The target is a PIN domain ribonuclease of the VapC toxin family, from Cytophagales. Its binding site centres on a loop running through D126, M128 and S131, flanked by E114 on a strand and by T134, E137, L138 and K141 on a helix is described below against these two sequences.

Target: MAKPINFLLDSNIWLERLLEQEKSEEVGQLLATVPAHQLGISDFSLHSIGVILFKLKRAELFNRFITDLFSEGNVMLYRLSVNEHVTMLDVSSRYNLDFDDSYQYQLTKRNGLEFVTFDSDFNRTDLMPLSPLTALELFRKL

Starting nanobody: QVQLQESGGGLVQAGGSLRLSCAASGNTDSLDLMGWYRQAPGKEREFVAAIVVDGITEYADSVKGRFTISRDNAKNTVYLQMNSLKPEDTAVYYCASNRPIYWGQGTQVTVSS

Predicted starting complex, target first:
Amino acid sequence: MAKPINFLLDSNIWLERLLEQEKSEEVGQLLATVPAHQLGISDFSLHSIGVILFKLKRAELFNRFITDLFSEGNVMLYRLSVNEHVTMLDVSSRYNLDFDDSYQYQLTKRNGLEFVTFDSDFNRTDLMPLSPLTALELFRKL
Amino acid sequence: QVQLQESGGGLVQAGGSLRLSCAASGNTDSLDLMGWYRQAPGKEREFVAAIVVDGITEYADSVKGRFTISRDNAKNTVYLQMNSLKPEDTAVYYCASNRPIYWGQGTQVTVSS
């Protein structure tokens, strides 16, 4: 039996696709190939993307994003419970991560996820962060 | 459990080459992604290179064109060929695997000027 794999995609991955940036096509291949229920977004990333798109005067793009992920797709929404926030200081101090990165780290570890990001800050953690291309190839091997 | 054992580190002059090996043993059936990280004294650990079992490699910008990651799936071994070494490549090099995450003990690479 193939092993299940579930990805958590960092804010910069979603934004790369939404804003059609340089690596948009590589993100698009990941999103098109992996079933939606094996793709995830944190509530933190969702809110951060919302803030950014509203500042860019692209609120309609945010509405379409929500529809694509949750109404038409079954993308997983991950959030820490109140009690799960308690260990955030330990993670932040151990790896010199800000709150945002500590939150994503905790979600990744607690849910057994594969973390997809362009951010090099996670290389100092015990995670093995993935580019979209590496994530896609890992998925196809399974 | 999986055990990862690095080897091949040592002292080398700038401009020289070294080849690191990372042998995996134990329940190795699921080692689809492996990689190398390094940590210099007083610095944070950084990504060096990664390889998926059937193809794609990825490199940190600082090593592109000088380092090559490869693997021998029959031996469950990953290699890091390091060419054109610089003093700033001095670090403990760690092998890592994915799903589940395992880390090796590290091997020291020292590049003298």

Numbering runs sequentially along each chain, with no antibody scheme. All structures and outcomes here are computed, and no measured affinity supports them. Every replacement is in the binder, and each mutant is compared with the current lead, initially the starting nanobody.

Q: True or false: L33Y/E58R changes predicted binding very little.

A: False; it deteriorates sharply, and no reliable pose emerges. In the lead, L33 of CDR1 rests against target M128, T134 and L138, while E58 of CDR2 hydrogen-bonds to target S131 and T134. Tyrosine may crowd the first patch, and arginine cannot accept hydrogen bonds as glutamate does. Either could be responsible.

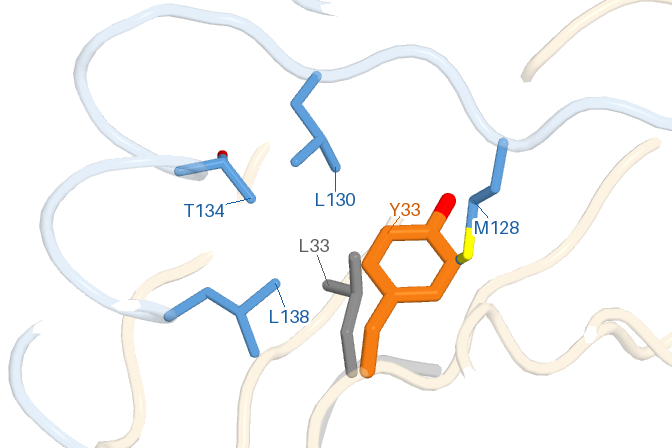
L33Y laid onto the earlier pose near M128, T134 and L138, with the old side chain gray, the new one orange and target residues blue. In every panel, a dashed line is a polar contact in that particular model; the text goes by what most predictions agree on, which may be fewer bonds.

Q: Does I56A hurt predicted binding?

A: No, it helps, and this mutant becomes the lead. Position 56 in CDR2 contacts target E137 both before and after. Less hydrophobic bulk beside a carboxylate may be preferable, though the contacts themselves do not explain the gain.

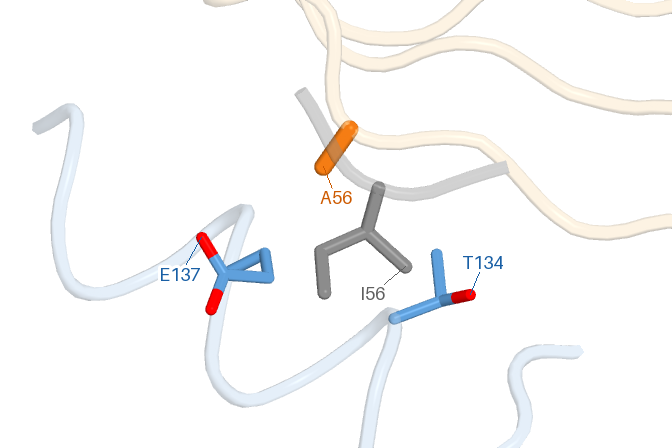
I56A beside target T134 and E137.

Q: Which direction does modelled binding move with D54S/E58D/R99L?

A: Steeply downward, with no trustworthy pose. Serine removes the binder's negative charge near target E137, but aspartate shortens the reach of position 58 toward target S131 and T134. In CDR3, leucine cannot reproduce R99's salt bridge to target E114. The three effects cannot be separated.

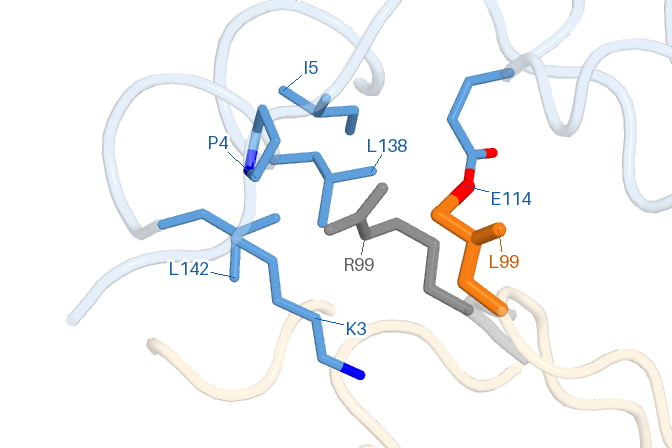
R99L near target K3, I5 and E114.

Q: How does D54K/E58G/N98I compare with the current lead?

A: It is predicted to underperform badly, and its placement is uncertain. Lysine at 54 might suit target E137, yet it also approaches the positive K141. Glycine removes the side chain that bonds to target S131 and T134, and isoleucine cannot make N98's hydrogen bond to target E114. Losing these polar anchors is a plausible cause.

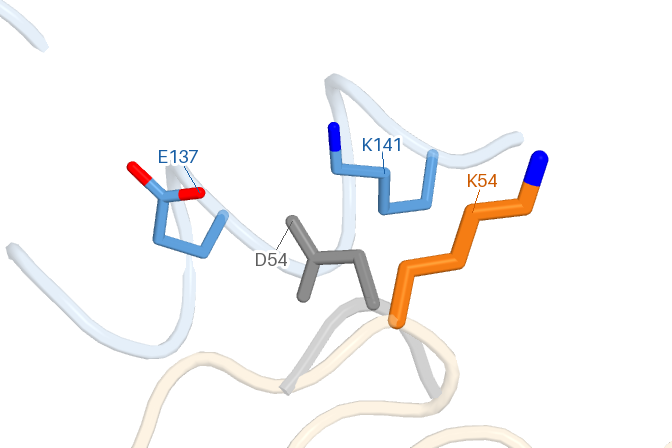
D54K laid onto the earlier pose near target E137 and K141.

Q: Will L33I/E58R/R99W let the binder engage the target more strongly?

A: No, far less strongly in the prediction, which finds no dependable pose. Isoleucine alters the shape presented to target M128 and L138, tryptophan gives up the salt bridge to target E114, and E58 is lost again. Every mutant lacking E58 so far has fared badly, although none changes it alone.

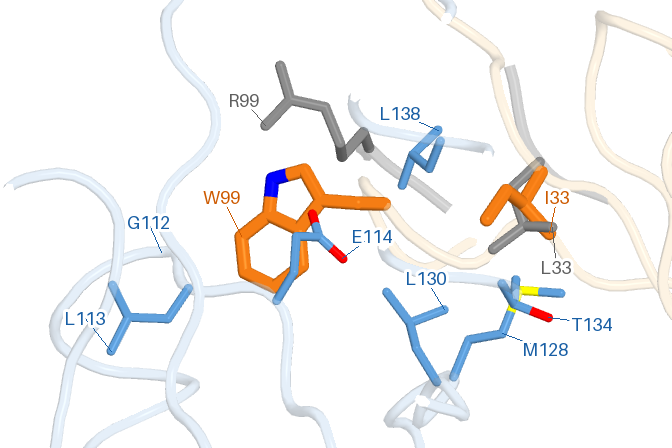
R99W and L33I laid onto the earlier pose near target E114, M128 and L138.

Q: True or false: D54K/S97M/R99K leaves predicted binding about the same.

A: False; it deteriorates, and the pose is unresolved even with E58 present. S97 in CDR3 only grazes target M128, and methionine may need more room than is available. Lysine at 99 keeps the charge but lacks arginine's broad hydrogen-bonding group, while K54 again risks repulsion from target K141.

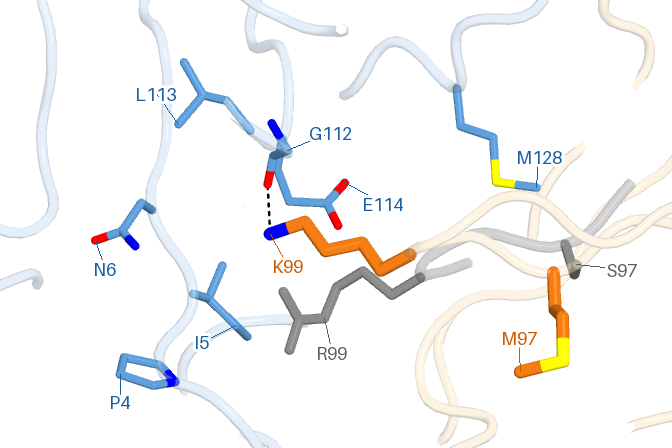
R99K and S97M near target I5, E114 and M128.

Q: Does D54S/R99N hurt computed binding?

A: No, it helps, giving a new lead. S54 hydrogen-bonds to target E137, where aspartate had brought like charges together. N99 trades the salt bridge for hydrogen bonds to target E114 and the G112 backbone. The pose shifts: binder D32 forms a salt bridge with target K141, and L33 exchanges target T134 for L130. Relief of repulsion probably contributes, but neither replacement is tested alone.

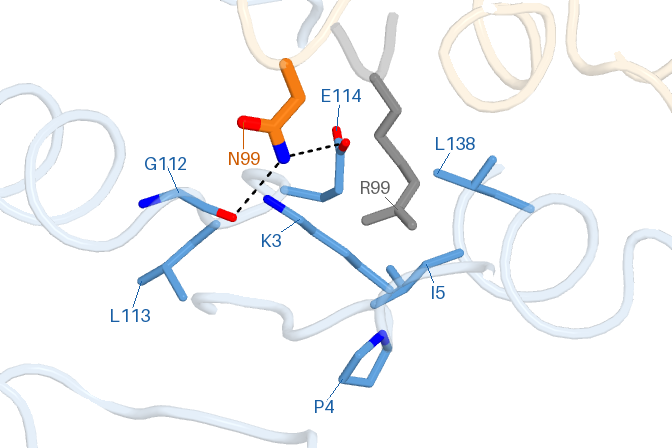
R99N near target G112, L113 and E114.

Q: Which way does predicted binding move with N99R/P100N?

A: Downward. R99 restores the salt bridge to target E114 but loses the bond to the G112 backbone. N100 reaches the backbone of target D126, where proline had no lasting contact. Meanwhile binder N98 lets go of target E114 and M128, and L33 leaves L130. These losses may outweigh the new bonds.

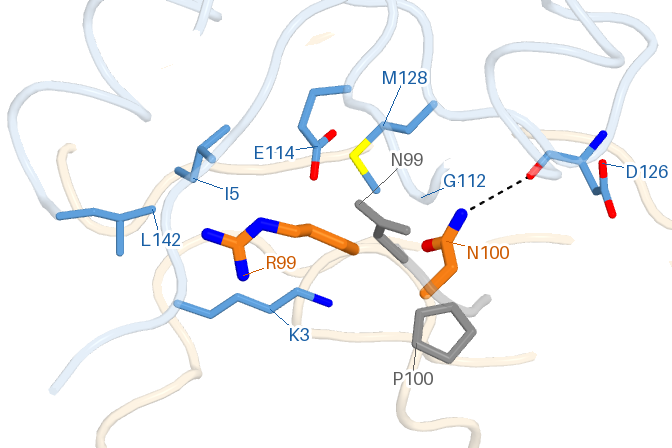
N99R and P100N near target G112, E114 and D126.

Q: How does D32A/N98R/P100N measure up against the current lead?

A: It is predicted to outperform it, and takes over as lead. R98 forms a salt bridge with target E114 and hydrogen-bonds to the P4 backbone, while N100 bonds to the D126 backbone. A32 surrenders the salt bridge to target K141 and only brushes L138 and L142. Binder D29 now meets target L142, and Y37 engages D126 and L127. Since P100N also appears in the previous mutant, the comparison suggests that 98 is a better home for arginine than 99, though D32A may contribute.

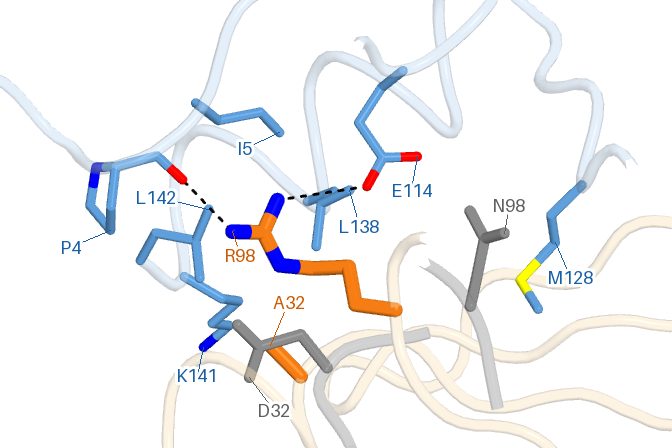
N98R and D32A near target P4, E114, K141 and L142.

Q: Is G35Y/A56N expected to make the binder engage more strongly?

A: No, much less strongly, and no credible pose is found. G35 in CDR1 lies just within reach of target M128, so a tyrosine ring could obstruct the close approach. Asparagine also adds bulk where A56 sits against target E137. Crowding at either position is plausible.

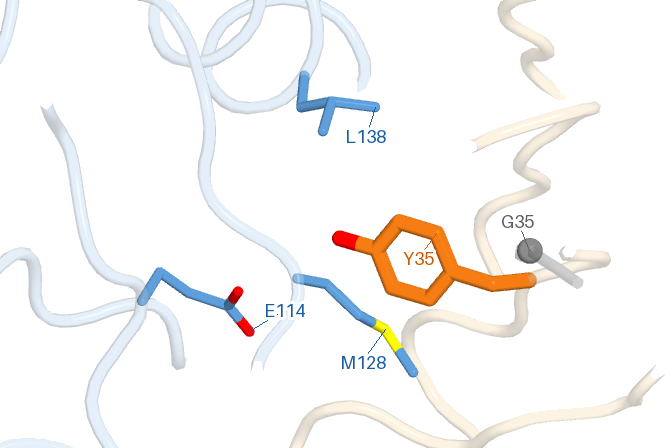
G35Y near target E114, M128 and L138.

Q: True or false: R98D/N100L has little effect on modelled binding.

A: False; it deteriorates greatly, leaving the pose in doubt. Aspartate puts a negative charge where R98 paired with target E114, and leucine's side chain cannot hydrogen-bond to the target D126 backbone. CDR3 probably loses both attachments together.

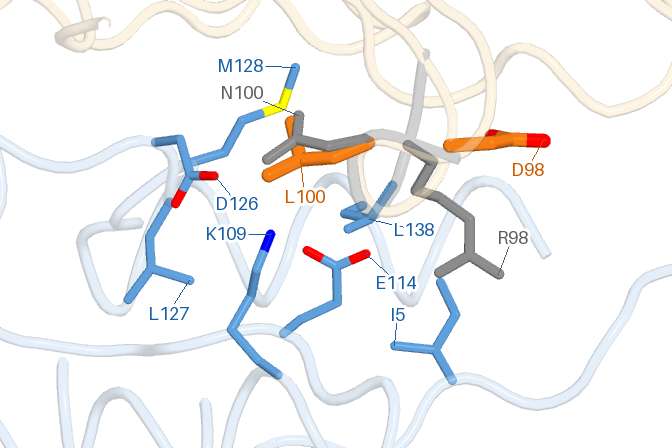
R98D and N100L near target E114, D126 and M128.

Q: Does S30D/A50G/V53T hurt predicted binding?

A: Yes, severely. D30 in CDR1 gains a salt bridge to target K3, but in CDR2, T53 keeps only a faint version of valine's contact with target K141. Position 50 remains marginally in touch with target M128, and binder Y37 loses its bond to the D126 backbone. These modest changes do not explain so large a drop.

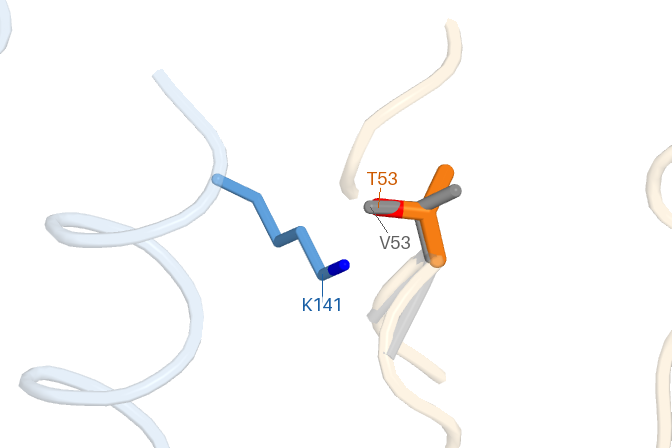
V53T beside target K141.

Q: In which direction does computed binding go with E58D/N99T?

A: Far downward. D58 retains the hydrogen bonds to target S131 and T134 but no longer contacts L130. N99 in this lead only skims target G112, L113 and E114, and threonine has no persistent contact. The shorter acid may fit less well, but the contacts hardly account for the size of the loss.

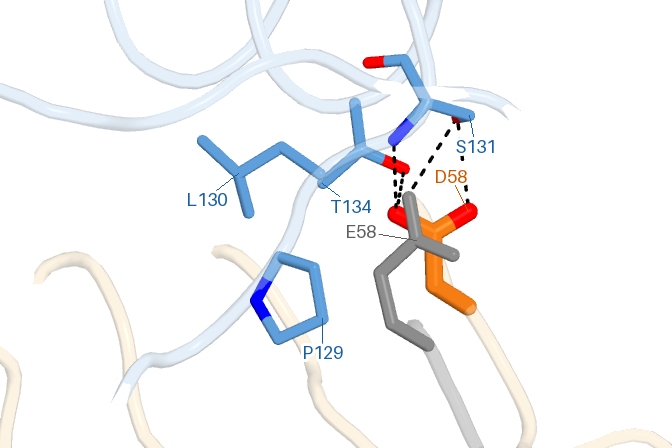
E58D near target L130, S131 and T134.

Q: How does M34I/V53T fare against the current lead?

A: It is predicted to do better and becomes the lead. Position 34 in CDR1 scarcely meets target M128 before or after, and T53 loosens the contact with target K141. Binder S54 now nestles against target E137 and A56 against T134, although Y37 loses two hydrogen bonds to the target backbone. The benefit may be indirect, through the seating of CDR2. V53T is evidently tolerated here, which casts suspicion on S30D or A50G in the earlier triple mutant.

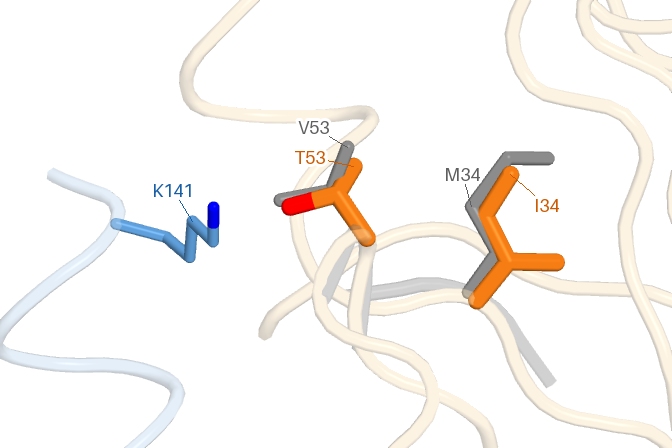
V53T and M34I, with target K141 drawn.

Q: Will I34S/A56N/N100M give stronger engagement in the model?

A: No, it is far weaker, with no convincing pose. Position 34 has little contact with the target, so serine may instead weaken the nanobody's own core. Asparagine enlarges A56 against target T134 and E137, and methionine lacks the amide N100 offers to the target D126 backbone. No single cause can be assigned.

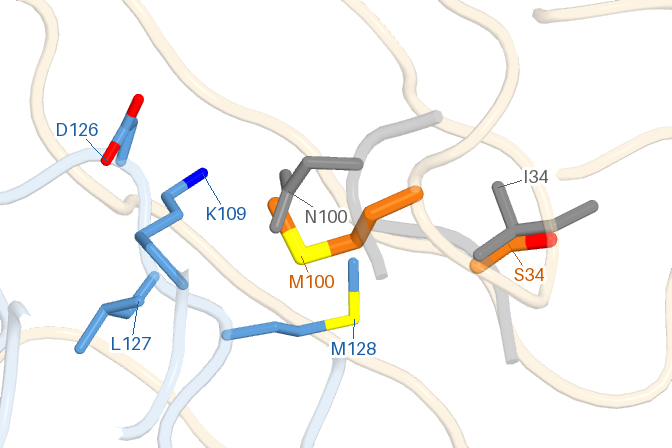
N100M and I34S laid onto the earlier pose near target D126, L127 and M128.

The best design overall carries D32A/M34I/V53T/D54S/I56A/N98R/P100N together with R99N. It is predicted to bind far better than the start, with a confidently modelled interface.

Final nanobody: QVQLQESGGGLVQAGGSLRLSCAASGNTDSLALIGWYRQAPGKEREFVAAIVTSGATEYADSVKGRFTISRDNAKNTVYLQMNSLKPEDTAVYYCASRNNIYWGQGTQVTVSS

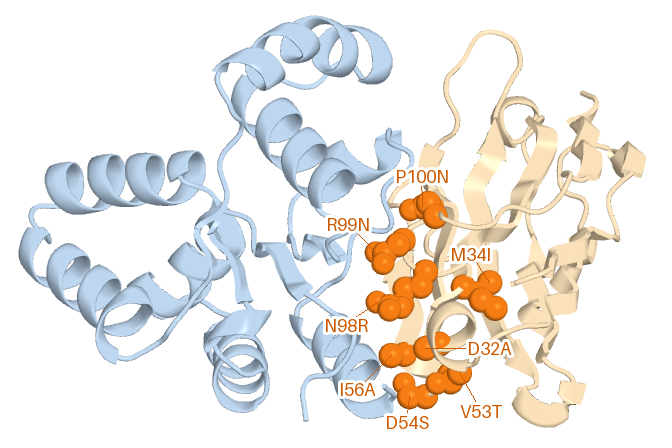
The final complex, with the target pale blue, the binder pale orange and side chains that differ from the start as orange spheres.

The predictions favor a binder that covers target M128, L130 and L138 with leucine at 33, while framework Y37 and F47 lie along the loop around M128. In CDR2 they favor glutamate at 58 for target S131 and T134, a small neutral hydrogen-bonding residue at 54 for target E137, and alanine at 56. In CDR3 they favor arginine at 98 for target E114, with asparagines at 99 and 100, the latter bonding to the target D126 backbone.

They disfavor replacing E58, a charge at 54, an acid at 98, hydrophobic residues at 100, and added bulk at 35 or 56. Only I56A is tested alone, so the other preferences are inferences from combined replacements.